Editing an antibody Fv against a pyruvate dehydrogenase subunit

The starting design is an antibody Fv, made of a heavy chain (HC) and a light chain (LC) variable domain. It sits against a sequence from the dihydrolipoyllysine-residue acetyltransferase component of a bacterial pyruvate dehydrogenase complex.

Target: MMVTVKLPKLGELAEMAVLLEWRCAPGDVVVEGQALAEMETDKVTTDLPSPVAGKVVELLAGIDDEMTVGDPLLRIDTA

Starting design: VH: QVQLKQSGPGLVQPSQSLSITCTVSGFSLTKYHIHWVRQSPGKGLEWLGVIYKKGSKLYNTPFTSRLSINKDNSKSQVFFKMNSLQSNDTAIYYCARNDDDDYDIMAYWGQGTLVTVSA VL: DILLTQSPVILSVSPGERVSFSCRASQSVSNYLHWYQQRTNGSPRLLIKYASTSVDGIPSRFSGSGSGTDFTLSINSVESEDIADYYCQQVLSDVLTFGAGTKLELK

The two are predicted to dock like this:
Amino acid sequence: MMVTVKLPKLGELAEMAVLLEWRCAPGDVVVEGQALAEMETDKVTTDLPSPVAGKVVELLAGIDDEMTVGDPLLRIDTA
Amino acid sequence: QVQLKQSGPGLVQPSQSLSITCTVSGFSLTKYHIHWVRQSPGKGLEWLGVIYKKGSKLYNTPFTSRLSINKDNSKSQVFFKMNSLQSNDTAIYYCARNDDDDYDIMAYWGQGTLVTVSA
Amino acid sequence: DILLTQSPVILSVSPGERVSFSCRASQSVSNYLHWYQQRTNGSPRLLIKYASTSVDGIPSRFSGSGSGTDFTLSINSVESEDIADYYCQQVLSDVLTFGAGTKLELK
Repeated sequence: MMVTVKLPKLGELAEMAVLLEWRCAPGDVVVEGQALAEMETDKVTTDLPSPVAGKVVELLAGIDDEMTVGDPLLRIDTA
Repeated sequence: QVQLKQSGPGLVQPSQSLSITCTVSGFSLTKYHIHWVRQSPGKGLEWLGVIYKKGSKLYNTPFTSRLSINKDNSKSQVFFKMNSLQSNDTAIYYCARNDDDDYDIMAYWGQGTLVTVSA
Repeated sequence: DILLTQSPVILSVSPGERVSFSCRASQSVSNYLHWYQQRTNGSPRLLIKYASTSVDGIPSRFSGSGSGTDFTLSINSVESEDIADYYCQQVLSDVLTFGAGTKLELK
């Protein structure tokens, strides 16, 4: 099945984040909880964890993109 | 106060198109996603699709060929269009806004639009 | 698509009783499962998010539990205003799905 990973709320007041670095690429196999990206919110960096195990299909955001909660980041195929 | 108000009920002849306008207030369409869900005796609650706050869309697989969701942020309106209706498309159609903490939780719902497709 | 199976179809109880609603997913949805109430002629109303997290404005008699494939919504003391249909929903996959619902009625 296809899962579109969207930017979660990464802190109580954080409504936006900046994508600093990808920790995965299309074709990679990931596990649940694996760090997919490094994000910056309110001058704090944190990792974006995968909600599922699967294969990365597509990256939907670029490095240094400013993003808000709910913005799509990548697609994972869990099949 | 968050509100979603849908255009009124419709009687549609087979193979015709359905159009529903969801007019929102108390929030900006640039900040929230709008989901569409229908409810019928045969299939219960069925998710149809979403228009994301930035304008991209995702449709449930059976509807990709006949569903179109668009919006006008300045008018606070979301437009639902579905083509080629048949009798099994008779349902109550809802628009819904996501929760503040999660984009796929439907926290606020419109009043529903009853759509009847004549036999 | 992820199938959600709700049981029973109808719950018939007396006021003040504890009731439980079951939702089973065809595959793990982790905690990405939500519960809605729908009264006659009403729109769905969010009750519980993320399997067990309370929602502001929802009476404390409502609670949720479970993870993975097996989920439960409970009302610890049913009131007449709780007469409604109850639906579970999963949001893990791109295609969001609902259960067929359980009807709560009073004897």

All structures and binding effects here come from computation, not measurement. Numbering is sequential along each chain, and residues without an HC or LC label belong to the target.

The light chain meets the target's N-terminus, mostly through CDR-L3, with LC Asp94 lying along the first strand and pairing with Arg75. In CDR-H2, HC Lys53 and HC Lys54 form salt bridges with Asp71, while acidic residues of CDR-H3 face Lys6 and Lys9. Each candidate is made from the best design so far, called the parent.

1. What happens to predicted affinity with HC Tyr103Phe + LC Leu92Gln, where the tyrosine rests against Lys6 and Gly70 and the leucine against Met1 and Val52? It falls sharply. No reliable pose emerges, so the new contacts are unknown. Putting a polar amide on a hydrophobic patch may be costly, but the two edits cannot be separated here.

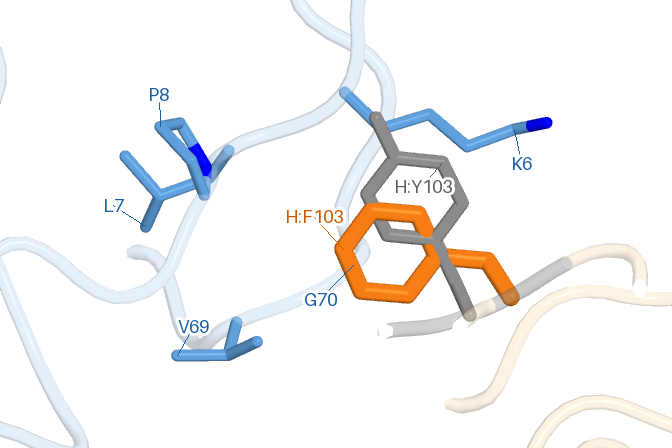
HC Tyr103Phe near Lys6, Val69 and Gly70, with the old side chain gray, the new one orange and target residues blue. These views use one predicted model apiece and draw its polar contacts as dashes; the discussion ignores those that don't recur across predictions.

2. Would binding stay the same with HC Tyr52His + LC Leu92Ser, which replace a CDR-H2 ring lying on Lys6 and the leucine covering Met1 and Val52? No, it is predicted to decrease greatly. The model cannot place this candidate with confidence. Both new side chains are smaller and more polar, so either could give up useful packing.

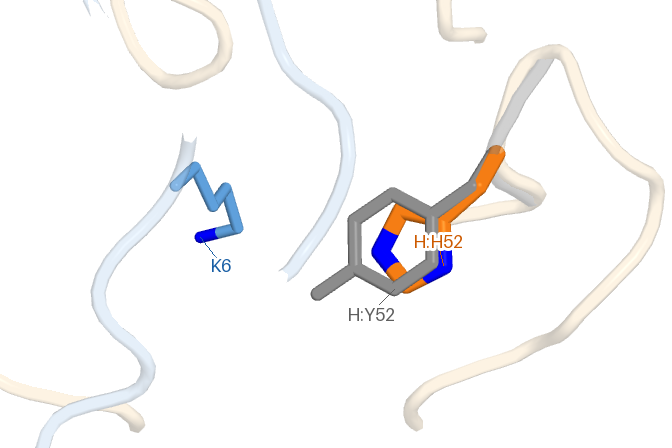
HC Tyr52His beside Lys6, with the candidate laid onto the parent's pose.

3. HC Lys53 hydrogen-bonds to Thr68 and the Val69 backbone and pairs with Asp71, while HC Tyr103 touches Lys6 and Gly70. Should we expect HC Lys53Leu + HC Tyr103Phe to change binding? Yes, the predicted change is for the worse. The leucine only leans on Thr68, the phenylalanine lies against Val69 and Gly70, and HC His33 gains packing with Gly70. The lost polar bonds are a plausible cause, though the ring edit may contribute.

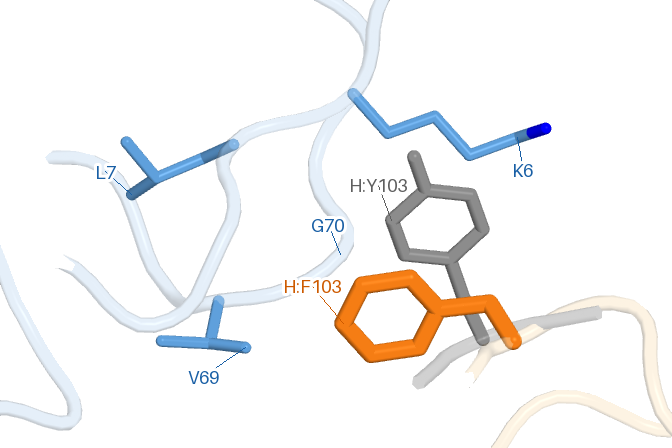
HC Tyr103Phe with Lys6, Leu7, Val69 and Gly70.

4. Does HC Asp101Gln + HC Tyr103Asn damage the interface, given that the aspartate pairs with Lys9 and the tyrosine contacts Lys6 and Gly70? Yes, modelled binding suffers badly, and no dependable pose is found. CDR-H3 loses a charge and an aromatic ring at once, and either loss might be responsible.

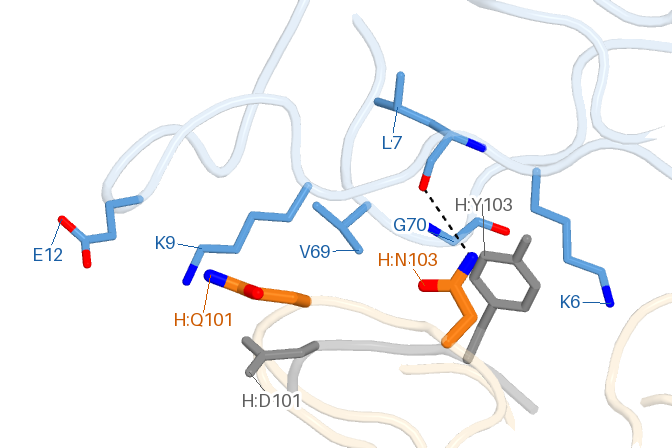
HC Asp101Gln + HC Tyr103Asn near Lys6, Lys9, Glu12 and Gly70.

5. What is the effect of LC Leu92Met alone, at the CDR-L3 position that touches Met1 and Val52? It is very unfavourable for predicted binding, and the pose becomes uncertain. Methionine is also hydrophobic, so this patch seems to need something more specific, perhaps the branched, less flexible shape of leucine.

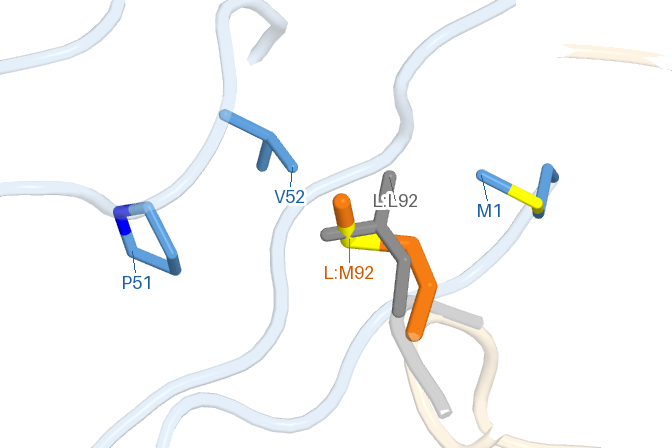
LC Leu92Met beside Met1, Pro51 and Val52.

6. HC Tyr52 lies on Lys6. LC Asp94 runs along Met2, Val3 and Thr4, hydrogen-bonds to Thr4 and the Met2 backbone, and forms a salt bridge with Arg75. How does predicted affinity respond to HC Tyr52Ile + LC Asp94Gln? It drops steeply. There is no trustworthy pose to inspect, but glutamine cannot form a salt bridge and isoleucine lacks a flat ring, so both edits are suspects.

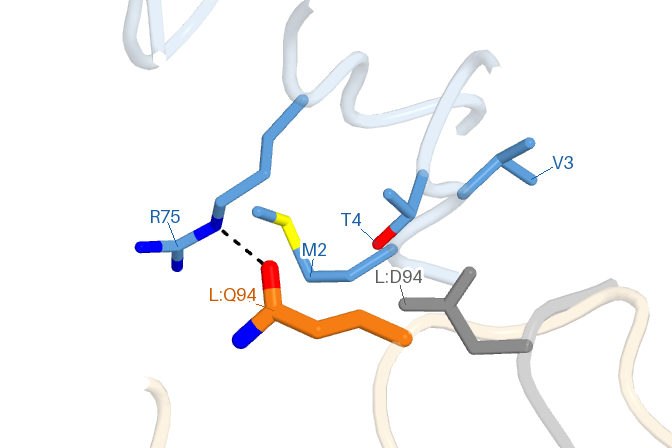
LC Asp94Gln with Met2, Val3, Thr4 and Arg75.

7. If HC Tyr52Leu + LC Asp94Gln were the only difference from the parent, replacing the same ring on Lys6 and the same partner of Arg75, would binding hold? No, it is computed to weaken greatly, again without a settled pose. Moving the branch point of the aliphatic side chain brings no rescue, although the shared glutamine could mask a difference.

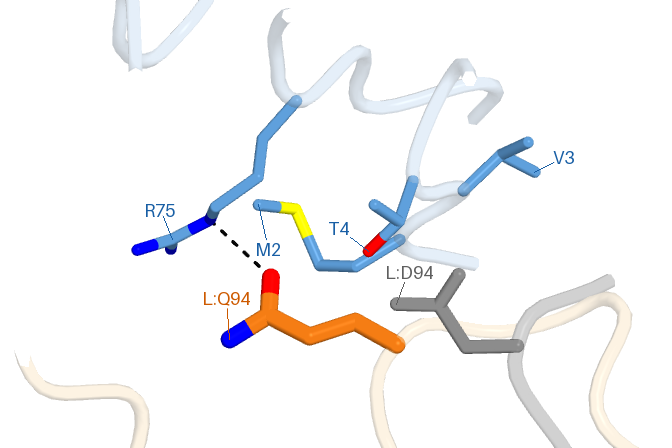
LC Asp94Gln beside Arg75 and the strand from Met2 to Thr4.

8. Should HC Lys53Arg + LC Asp94Glu leave binding intact or change it, when the lysine engages Thr68, Val69 and Asp71 and the aspartate engages the first strand and Arg75? They change predicted binding much for the better, and this candidate becomes the parent. Arginine keeps the Thr68 hydrogen bond and Asp71 salt bridge and packs against both residues, but gives up the Val69 bond. Glutamate retains bonds to Met2, Thr4 and Arg75 with less contact along the strand. Longer side chains of the same charge may reach their partners more comfortably, though neither edit can take the credit alone.

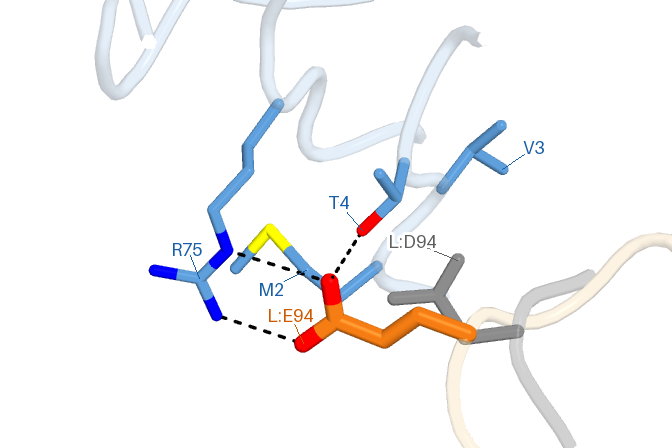
LC Asp94Glu with Met2, Val3, Thr4 and Arg75.

9. Does LC Glu94Gln harm the interface, where the glutamate bonds to Met2 and Thr4 and pairs with Arg75? Yes, predicted binding suffers severely. Glutamine keeps the Met2 and Thr4 bonds and adds contact with Val3, and HC His33 packs against Gly70, but the Arg75 salt bridge becomes a plain hydrogen bond. Since the two side chains are nearly the same size, the missing charge is the likely cause.

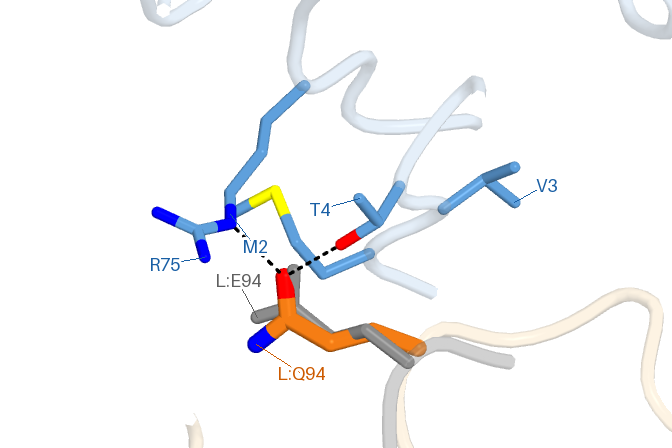
LC Glu94Gln next to Met2, Val3, Thr4 and Arg75.

10. What effect does LC Glu94Leu have, at that same link to Met2, Thr4 and Arg75? It is strongly unfavourable for modelled binding, and the candidate has no convincing placement. A leucine side chain offers neither charge nor hydrogen bonds, which fits the idea that this site needs a carboxylate.

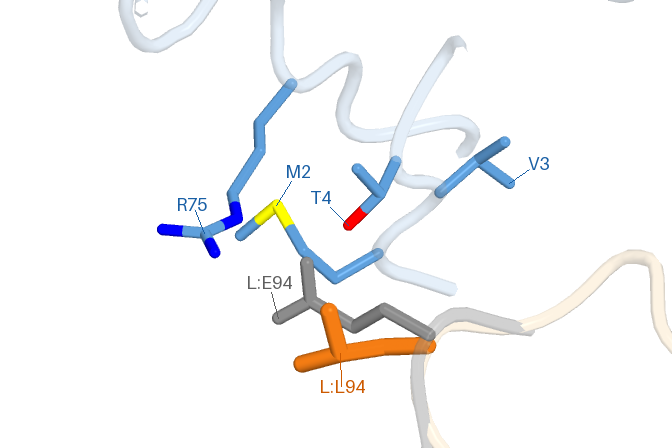
LC Glu94Leu with Arg75 and target residues Met2 to Thr4.

11. HC Asp102, in CDR-H3, makes no lasting contact with the target. What does HC Asp102Glu do to predicted affinity? It rises, and the edit is carried forward. The glutamate has no steady partner on the target either, so the contacts do not explain the gain.

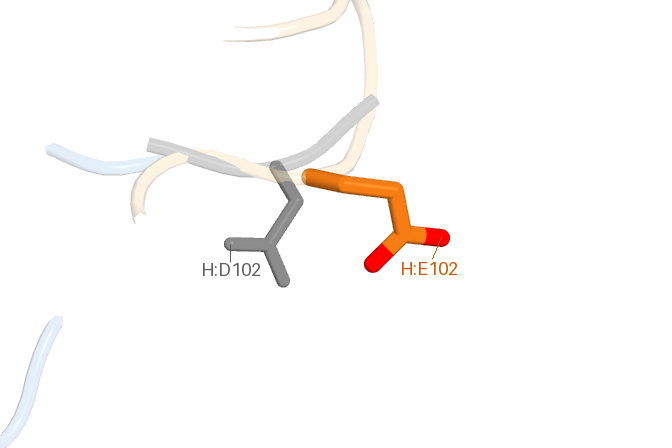
HC Asp102Glu, with no target residue close enough to be drawn.

12. Would binding remain the same with HC Arg53Tyr, which replaces the arginine bonded to Thr68 and Asp71? No, it is expected to decrease sharply, and no firm pose results. Tyrosine is bulky and cannot balance the charge of Asp71. Together with the earlier leucine candidate, this suggests that the position prefers a flexible, positive side chain.

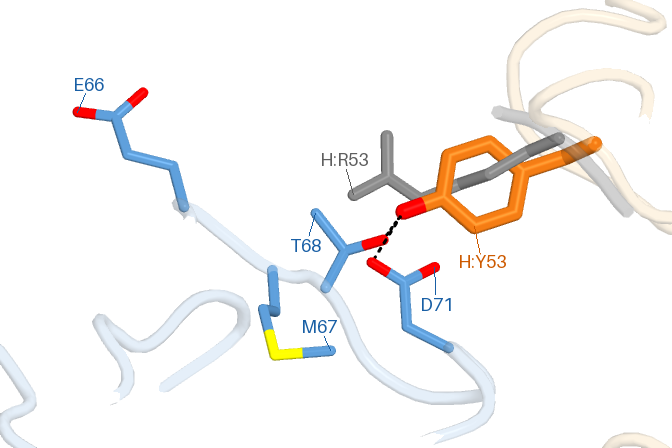
HC Arg53Tyr near Glu66, Met67, Thr68 and Asp71.

13. HC Ser56, in CDR-H2, only grazes Pro72. Should we expect HC Ser56Phe to alter binding? Yes, the prediction is much worse. The ring packs against Leu60 and Pro72, so the contacts alone do not account for the loss. Its bulk may disturb the loop that carries the partners of Asp71.

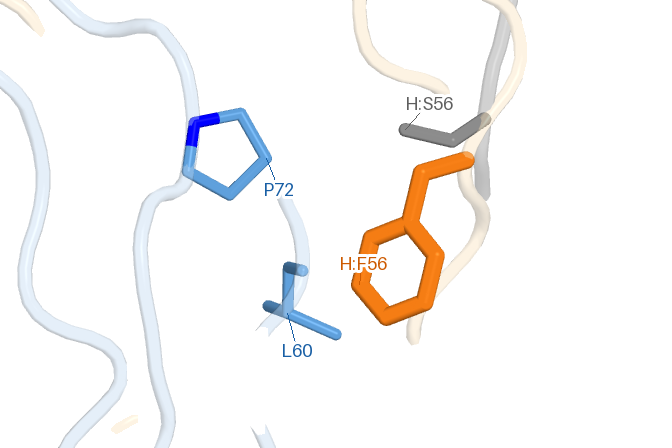
HC Ser56Phe beside Leu60 and Pro72.

14. HC Asp104 lies against Lys6 and forms a salt bridge with it, while LC Tyr32, in CDR-L1, just brushes Pro51. Does HC Asp104Ser + LC Tyr32Leu affect binding? It seems to: predicted binding improves, and both edits pass into the parent. Serine hydrogen-bonds to Lys6, and the leucine makes no steady contact. HC Glu102 now touches Pro8, while HC Tyr52 and HC Tyr103 leave Lys6 and HC Asp101 loses its bridge to Lys9. CDR-H3 may settle more comfortably, but the contacts give no clear explanation and neither edit is tested alone.

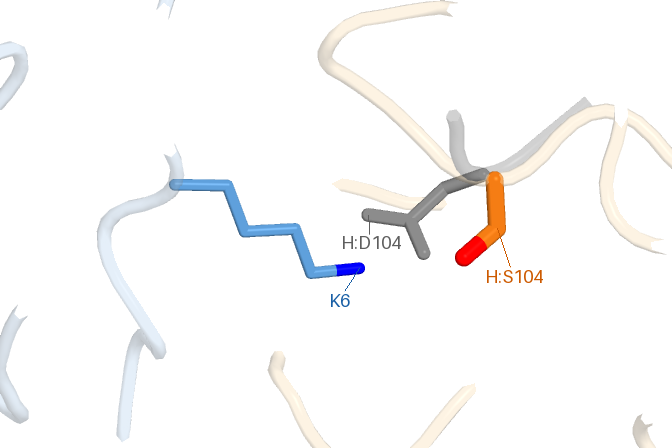
HC Asp104Ser beside Lys6.

15. Does HC Tyr52Ile damage the interface, now that the tyrosine rests on Pro72? Yes, computed binding suffers greatly, and the pose is no longer reliable. Aromatic rings often stack well on proline, which isoleucine cannot imitate. A need for the large ring would also fit the earlier histidine, isoleucine and leucine candidates, though each carries a second edit.

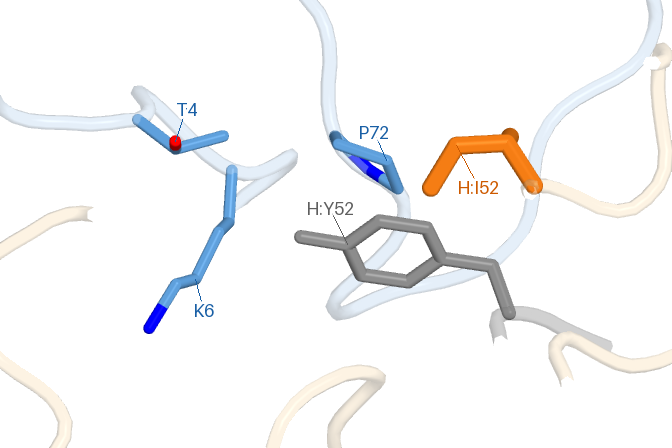
HC Tyr52Ile with Thr4, Lys6 and Pro72.

16. What is the effect of HC Ser56Pro + HC Ser104Thr, where the first serine skims Pro72 and the second hydrogen-bonds to Lys6? It is highly unfavourable for predicted binding. The new proline has no lasting contact, and threonine hardly reaches Lys6. HC Glu102 leaves Pro8, although HC His33 gains packing with Gly70 and LC Leu92 with Val52. Proline may strain CDR-H2, or threonine's extra methyl group may unsettle CDR-H3.

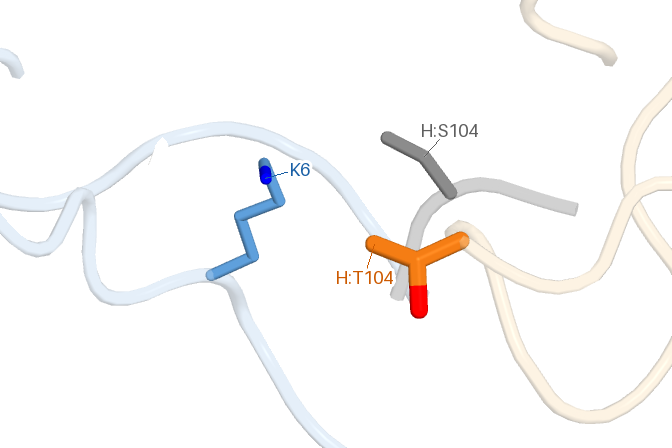
HC Ser104Thr beside Lys6.

The best design overall is candidate 14, predicted to bind far better than the start and modelled with a confident interface. It carries HC Lys53Arg + HC Asp102Glu + HC Asp104Ser + LC Tyr32Leu + LC Asp94Glu.

Final design: VH: QVQLKQSGPGLVQPSQSLSITCTVSGFSLTKYHIHWVRQSPGKGLEWLGVIYRKGSKLYNTPFTSRLSINKDNSKSQVFFKMNSLQSNDTAIYYCARNDDDEYSIMAYWGQGTLVTVSA VL: DILLTQSPVILSVSPGERVSFSCRASQSVSNLLHWYQQRTNGSPRLLIKYASTSVDGIPSRFSGSGSGTDFTLSINSVESEDIADYYCQQVLSEVLTFGAGTKLELK

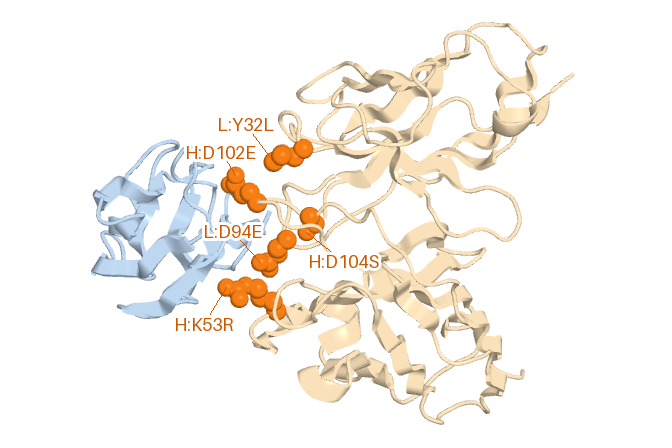
The whole final complex, with the target pale blue, the binder pale orange and side chains that differ from the start as orange spheres.

What, then, does this target want from a binder? The predictions favour two charged anchors. One is an acid at LC 94, glutamate in the best design, which pairs with Arg75 and bonds to Met2 and Thr4. The other is a base at HC 53, arginine in the best design, which bonds to Thr68 and shares Asp71 with HC Lys54.

Around these anchors, they favour leucine at LC 92, covering Met1 and Val3, and tyrosine at HC 52 against Pro72. LC Ile2 and LC Ser93 also touch Met1, and HC His33 bonds to the Gly70 backbone, though these positions are untested. In CDR-H3 they favour glutamate at HC 102 and a small hydrogen-bonding serine at HC 104 facing Lys6, the latter seen only alongside LC Leu32.

The predictions argue against neutralising either anchor, replacing the HC 52 ring with an aliphatic side chain, or exchanging LC Leu92 even for methionine. HC 56 seems best left as serine, since a bulky ring there adds contact yet weakens modelled binding.